# Sequence variants of a minibinder against a Penicillium Cyanovirin-N domain

The target is a Cyanovirin-N domain-containing protein from Penicillium.

Target sequence: MAFNETACDIHLSIHDGGTHLVAICNNDEGSGITGDLLLDQCLGNKDGHFEWGGTNFSKNAKNVTFSTEGPDRKPVLHSELLDSSGHYVQDKVDLASHIANVEGELKFTQPED

Starting binder sequence: LKRVRFNADYKFKGLKFKDENGNKVDLDKVKSYVLHYSEDDNGKYTIRLYYEDKDSGELKKAKGRWPPELMSKALEELQ

Folding the sequences together gives this model.
């Protein structure tokens, strides 16, 4: 289940060279708990594009921002990412595709192969 | 430790929750919703949902998930 369907106050916290996804996540006990996931542990940069399962995309990123897009309020991460030619390329990724709210914790999930 | 109260006339789409016994709560018997929240020294929130029963006036703890719009509105009113 995509984390944004059961979370609010979704935002980024950028510090110490890392990008954290932060949200208040609802659990089955009727509570909302702050979750914090360091995206650099599960998201990388491959030739100017976000790569799930990679690491440290923030190392070569500019203008990292977050927005809620579309009628489904998709949690979209935006950045300019350094490609293999030395150019910064604009890219975006839907964070809900690989991040789940697991009982109030934000966790990286790998999709089916 | 803060509280935000919403009258039951403020309707949220898809609101479903259970009482502490696991029984589905009849929303027509709910007078108000109350959110209790606390923030620790690191800025982390815990928010819990309660509902006020119309017949007894008792404030009861809700179980299960509820729409994130309720949490968002509560946070707005605390600002």

All structures and binding outcomes described here are computational predictions, and none comes from an assay.

## 1. p.Lys61Arg/p.Trp66Ile/p.Leu78Tyr

With p.Lys61Arg/p.Trp66Ile/p.Leu78Tyr, the binder is predicted to grip the target better than the starting design does. In binder strand 4, Lys61 only grazes target Glu29, whereas Arg61 hydrogen-bonds to target Ser31 and the backbone of Glu29 and Gly30. Its guanidinium group offers several donors, which plausibly suits this loop. At binder loop position 66, isoleucine keeps the backbone hydrogen bond to target Asn26, loses tryptophan's bond to Gly30, and rests against Gly30 and Ser31. Binder helix position 78 makes no lasting contact either way.

Elsewhere, binder Gly64 loses its backbone bond to target Asp28, and binder Arg65 loses its bond to target Thr6 and its contact with Asn27. No swap can be credited individually. All three carry forward into the template, the best design so far.

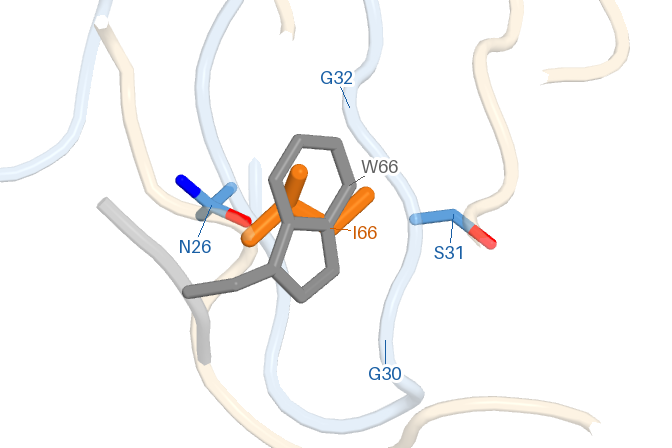
Binder swap p.Trp66Ile, with the old side chain gray, the new one orange, and target Asn26, Gly30, Ser31 and Gly32 blue. In every panel, a dashed line is a polar contact in that particular model; the text follows the consensus of the predictions, so the two can differ.

## 2. p.Ala62Met/p.Pro68Ala/p.Leu75Ala

Variant p.Ala62Met/p.Pro68Ala/p.Leu75Ala behaves in the model as a compromised binder. In the template, loop residue Ala62 brushes target Gly30, while helix residues Pro68 and Leu75 lie against target Thr6 and Asp9, respectively. The variant cannot be placed reliably, so its contacts are unknown. The two alanines may remove useful packing, or methionine may crowd the target loop. The template is unchanged.

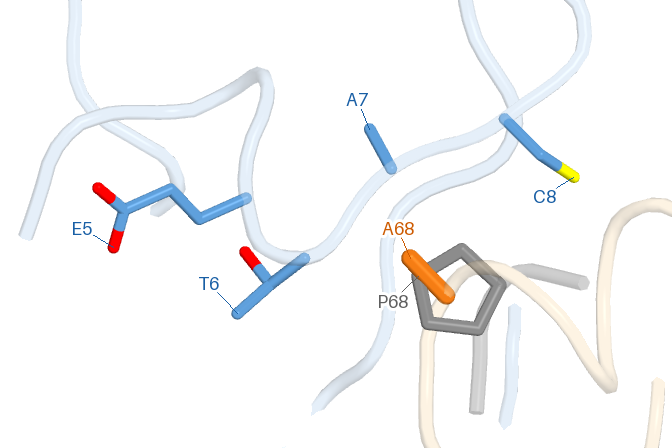
Binder swap p.Pro68Ala beside target Glu5, Thr6, Ala7 and Cys8.

## 3. p.Lys44Ile/p.Met71Val/p.Leu75His

Introduced into the template, p.Lys44Ile/p.Met71Val/p.Leu75His severely impairs predicted binding. Binder Lys44, in strand 3, lies against target Ile33 and Thr34. On the binder helix, Met71 meets target Ala7 and Cys8, and Leu75 meets target Asp9. The swaps remove a charge, shorten one hydrophobic side chain and make another polar. Any of these could matter, and no dependable complex emerges to distinguish them. None is kept.

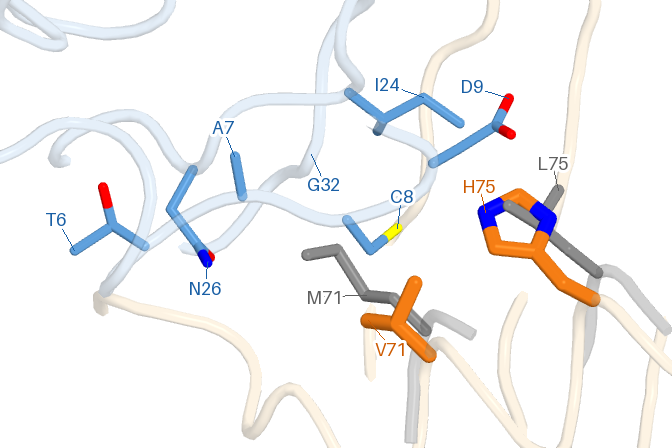
Binder swaps p.Met71Val/p.Leu75His overlaid on the template pose, near target Ala7, Cys8, Asp9 and Ile24.

## 4. p.Gly64Ala

p.Gly64Ala in the binder is expected to lower affinity for the target sharply. The template's loop glycine makes only slight contact with target Asn26 and Gly30, yet one added methyl group leaves the binding mode unresolved. Glycine probably permits a close approach or a backbone conformation that alanine cannot match. The template keeps Gly64.

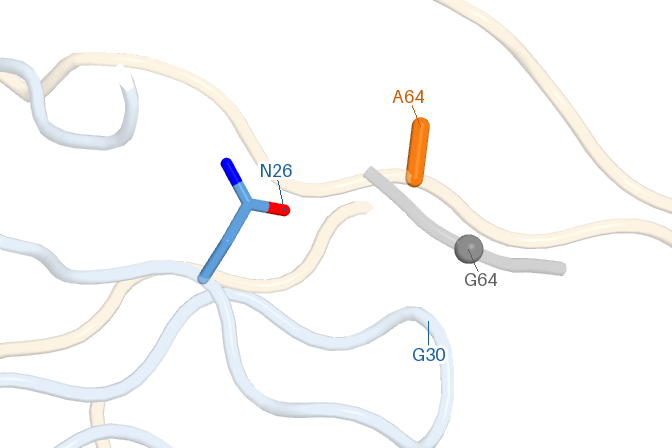
Binder swap p.Gly64Ala overlaid on the template pose, with target Asn26 and Gly30.

## 5. p.Tyr45Glu/p.Leu75Tyr

For p.Tyr45Glu/p.Leu75Tyr, the computed verdict is detrimental. Binder Tyr45, in strand 3, hydrogen-bonds through its backbone to target Thr34, and binder Leu75 touches target Asp9. The variant's placement is uncertain. Glutamate could form the same backbone bonds, but it favors strands less than tyrosine does, and a tyrosine at position 75 may be too bulky. Neither swap carries forward.

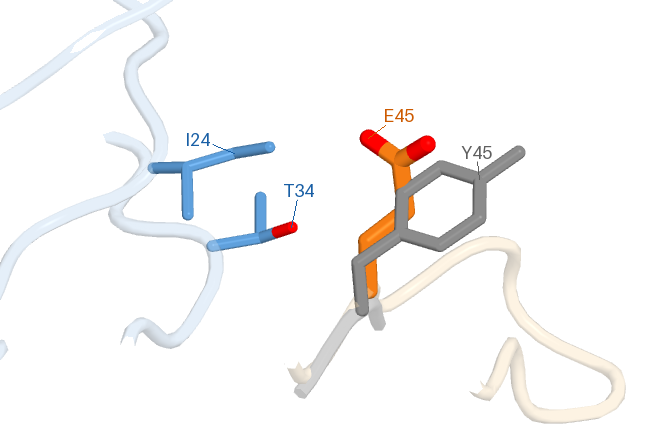
Binder swap p.Tyr45Glu beside target Ile24 and Thr34.

## 6. p.Ile47Gln/p.Met71Tyr/p.Leu75Arg

With p.Ile47Gln/p.Met71Tyr/p.Leu75Arg, the binder is predicted to grip the target less well. In strand 3, binder Ile47 leans on target Ile24 and pairs its backbone with that of target Gly32. Binder Met71 and Leu75 cover target Ala7 to Asp9. No trustworthy arrangement is found for the variant, but polar or larger groups at all three sites plausibly disrupt this hydrophobic face of the binder. The template stands.

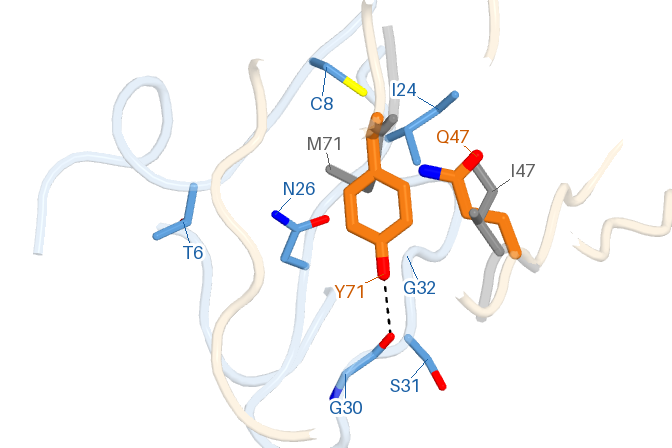
Binder swaps p.Ile47Gln/p.Met71Tyr near target Cys8, Ile24, Asn26 and Gly32.

## 7. p.Lys44Ala

Variant p.Lys44Ala behaves in the model as a severely compromised binder. Alanine lacks both the positive charge of binder Lys44 and the long chain that lies along target Ile33 and Thr34, and the variant finds no well-defined position on the target. This single swap shows that the side chain matters, without separating length from charge. Lys44 is retained.

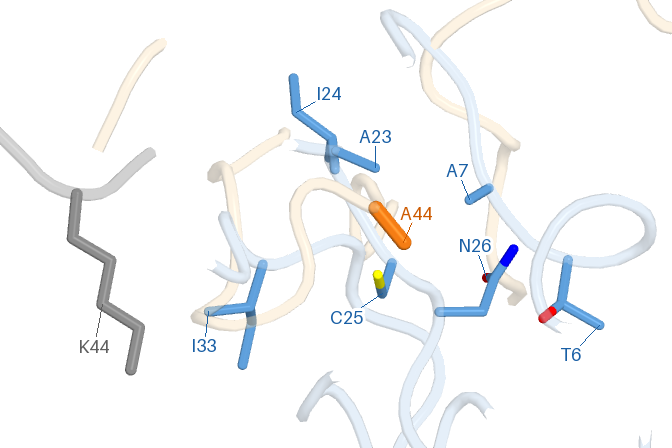
Binder swap p.Lys44Ala overlaid on the template pose, with target residues including Ile24, Asn26 and Ile33.

## 8. p.Lys44Gln

Placed in the template, p.Lys44Gln greatly impairs predicted binding. Glutamine is polar and offers much of the length that binder Lys44 sets against target Ile33 and Thr34, but it is neutral, and the complex is again unresolved. Together with the alanine result, this suggests that positive charge matters here, although the template shows no salt bridge from this lysine. The swap is dropped.

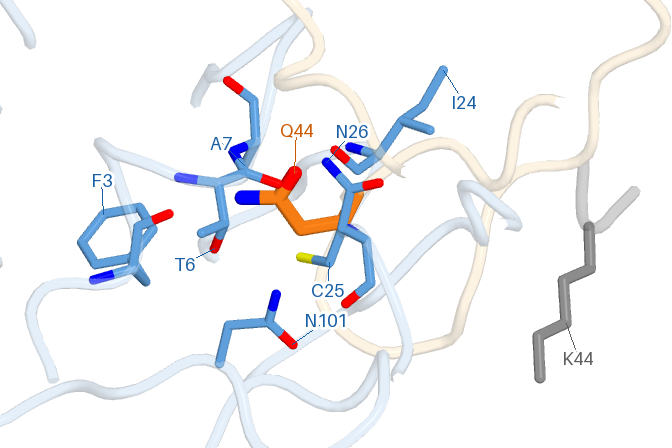
Binder swap p.Lys44Gln overlaid on the template pose, with target residues including Thr6, Ile24 and Asn26.

## 9. p.Arg48Thr

For p.Arg48Thr, the computed verdict is strongly detrimental. Binder Arg48, in strand 3, only skims target Gly30 and Ser31, and the threonine variant has no reliable placement. Such light contact does not explain so large an effect, although arginine's reach or its charge near the target's acidic loop may contribute. The template keeps Arg48.

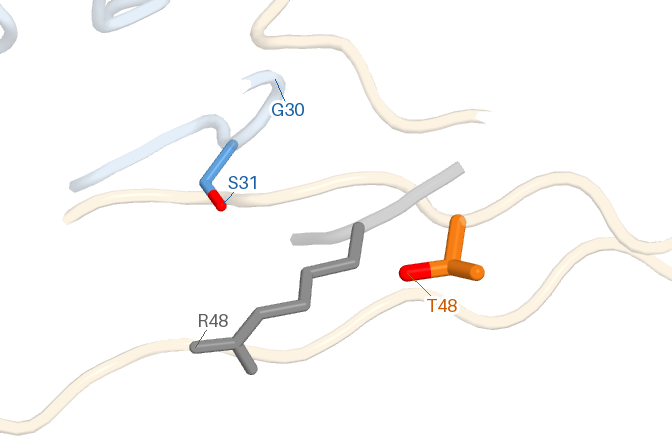
Binder swap p.Arg48Thr overlaid on the template pose, with target Gly30 and Ser31.

## 10. p.Arg65Asn

p.Arg65Asn in the binder is expected to raise affinity for the target. In the binder loop, Arg65 rests against target Thr6 and Asn26, whereas Asn65 keeps only the Asn26 contact. The contacts alone do not account for the gain. Asparagine may suit the turn beside binder Gly64, or have less flexibility to lose on binding. This variant becomes the template.

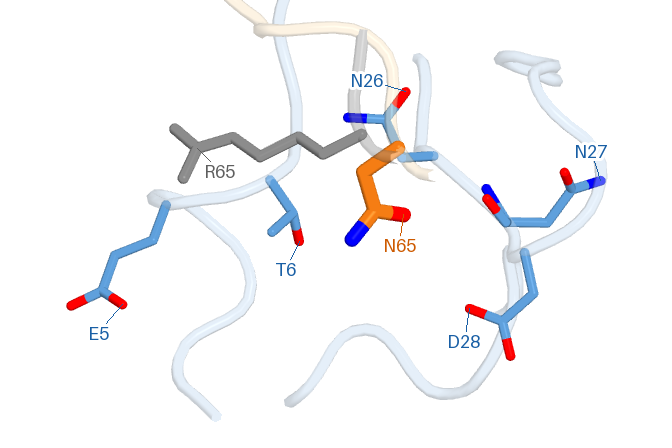
Binder swap p.Arg65Asn beside target Glu5, Thr6, Asn26, Asn27 and Asp28.

## 11. p.Ile47Glu/p.Lys63Ala/p.Met71Thr

With p.Ile47Glu/p.Lys63Ala/p.Met71Thr, the binder is predicted to grip the target far less well. In the template, Ile47 contacts target Ile24 and bonds to the Gly32 backbone, loop residue Lys63 grazes target Glu29 and Gly30, and Met71 meets target Cys8. The variant's contacts cannot be assigned. A carboxylate against target Ile24 would probably be costly, but the lost lysine charge and shorter helix side chain may also count. The template is unchanged.

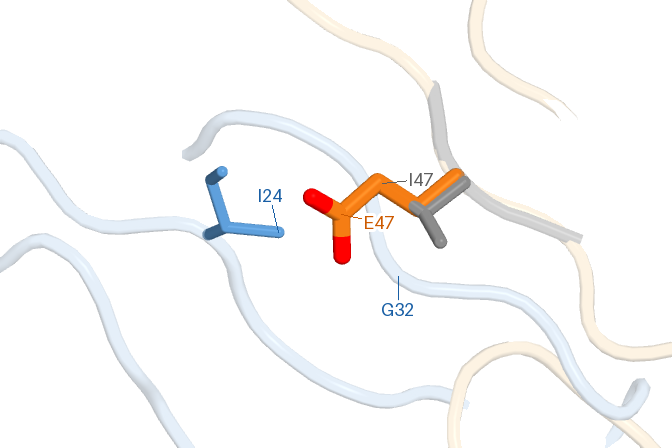
Binder swap p.Ile47Glu overlaid on the template pose, with target Ile24 and Gly32.

## 12. p.Leu15Met/p.Ser72Ala

Variant p.Leu15Met/p.Ser72Ala behaves in the model as an improved binder. Binder loop position 15 has no persistent target contact with either side chain, and helix position 72 lightly touches target Cys8 as serine or alanine. Binder Ile66 loses its contact with target Gly30, so the interface offers no evident explanation. Alanine's greater helix propensity might help, but the swaps are not tested separately. Both enter the template.

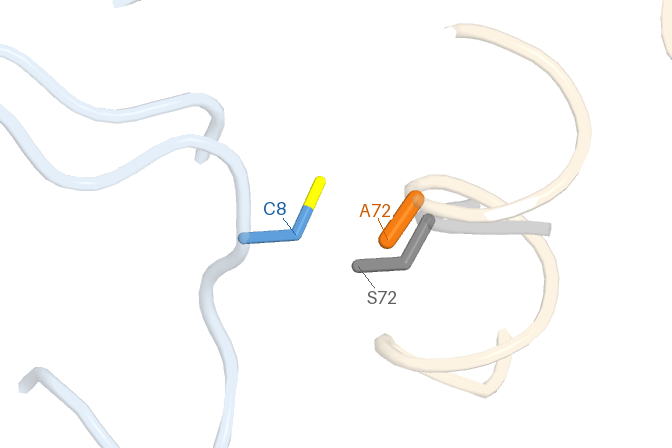
Binder swap p.Ser72Ala beside target Cys8.

## 13. p.Gly64Ala

Introduced into the updated template, p.Gly64Ala severely impairs predicted binding. Binder Gly64 still sits at the edge of contact with target Asn26 and Gly30, and alanine again yields no credible complex. Agreement with variant 4 suggests that the loop needs glycine whether arginine or asparagine follows it. Gly64 stays.

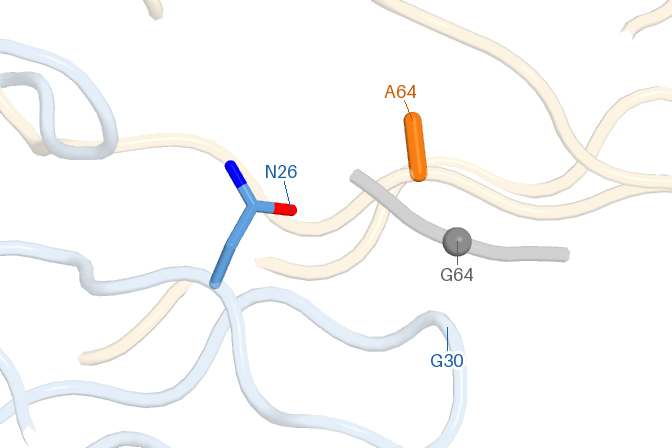
Binder swap p.Gly64Ala overlaid on the updated template pose, with target Asn26 and Gly30.

## 14. p.Leu1Gly/p.Tyr37Val/p.Lys44Arg

p.Leu1Gly/p.Tyr37Val/p.Lys44Arg in the binder is expected to raise affinity for the target. Binder positions 1, at the N-terminus, and 37, in strand 2, make no sustained target contact before or after. Binder Arg44 lies against target Thr34 just as lysine does, and binder Ile66 regains contact with target Gly30. Arginine fits the inferred need for a long, positive side chain at position 44, although the gain cannot be assigned to it alone. All three swaps carry forward.

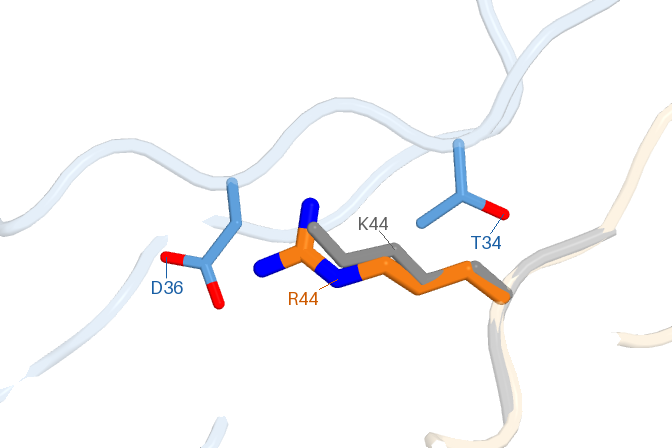
Binder swap p.Lys44Arg beside target Thr34 and Asp36.

## 15. p.Lys16Glu

For p.Lys16Glu, the computed verdict is beneficial. Neither lysine nor glutamate at this binder loop position holds a contact with the target, so the interface does not explain the result. The charge reversal may act on the binder's own fold, perhaps by easing repulsion in a lysine-rich stretch. Glu16 joins the template.

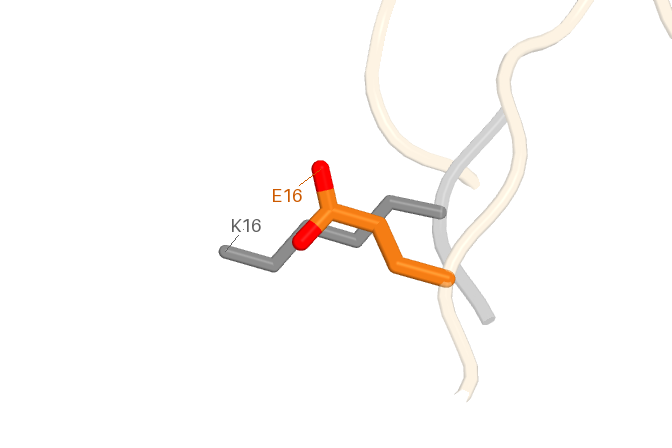
Binder swap p.Lys16Glu, with no target residue near enough to be drawn.

## 16. p.Ile66Met

With p.Ile66Met, the binder is predicted to grip the target less well. Binder Met66 keeps the backbone bond to target Asn26 and the contact with Ser31, but no longer rests on Gly30. Binder Gly64 also loses its backbone bond to target Gly30, while binder Met71 gains contacts with target Ala7 and Asn26. The branched isoleucine may hold the two loops together better than flexible methionine does. Ile66 is retained.

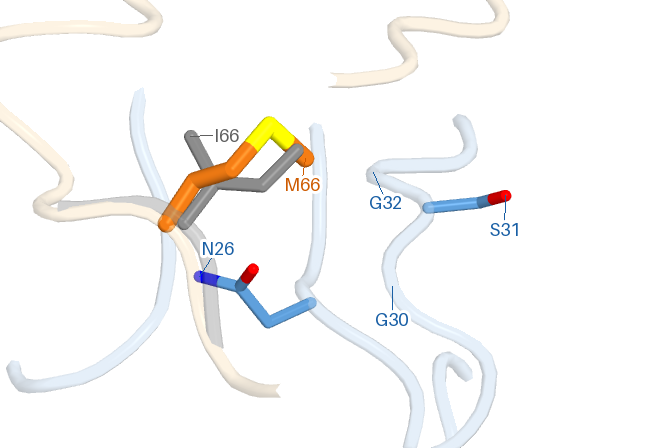
Binder swap p.Ile66Met beside target Asn26, Gly30, Ser31 and Gly32.

## 17. p.Ile66Trp/p.Leu75Ile

Variant p.Ile66Trp/p.Leu75Ile behaves in the model as a severely compromised binder. Binder Trp66 keeps the bond to target Asn26 and the contact with Gly30, and adds a hydrogen bond to the Gly30 backbone, but leaves Ser31. Binder position 75 shifts from target Asp9 to Ile24. Salt bridges appear from binder Arg44 and Lys63 to target Asp36 and Glu29, respectively, and binder Met71 reaches target Asn26.

Against these gains, binder Arg48 and Gly64 lose their hydrogen bonds to target Ser31 and Gly30, and binder Asn65 parts from target Asn26. The Gly64 bond is also lost in variant 16, which suggests that loop fit outweighs added contacts, although p.Leu75Ile may share responsibility. Neither swap is kept.

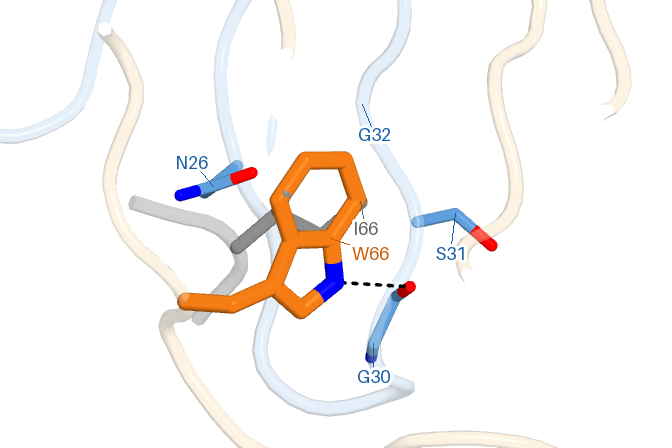
Binder swap p.Ile66Trp beside target Asn26, Gly30, Ser31 and Gly32.

## Final design and target preferences

The best design is variant 15, which combines the swaps of variants 1, 10, 12, 14 and 15. It is predicted to bind far better than the starting design, and its interface is modelled with confidence.

Final binder sequence: GKRVRFNADYKFKGMEFKDENGNKVDLDKVKSYVLHVSEDDNGRYTIRLYYEDKDSGELKRAKGNIPPELMAKALEEYQ

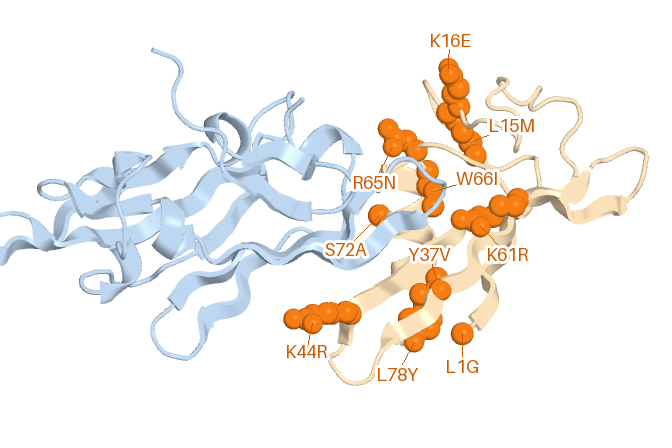
The final complex, with the target pale blue, the binder pale orange, and side chains that differ from the start as orange spheres.

The predictions favor a binder whose strand 3 pairs with the target backbone, through binder Tyr45 to target Thr34 and binder Ile47 to target Gly32, with both side chains providing hydrophobic cover for target Ile24. On either side, they favor long, positive side chains: arginine or lysine at binder position 44, and arginine at 48, which in the final design hydrogen-bonds to target Ser31.

Around target Asn26 to Ser31, the favored binder has a hydrogen-bond donor, arginine, at 61, glycine at 64, a compact polar asparagine at 65 and a branched hydrophobic isoleucine at 66. Its helix sets nonpolar Pro68, Met71, Ala72 and Leu75 against target Thr6, Cys8 and Asp9. Support for binder positions 45, 47 and 61 and for the helix comes from contacts and combined swaps only.

The predictions disfavor neutral replacements at binder positions 44 and 48, even a methyl group at 64, and methionine at 66. Combinations that shrink the hydrophobic face or make it polar also fare poorly, as does one that gains salt bridges while losing hydrogen bonds from binder Gly64 and Arg48 to target Gly30 and Ser31.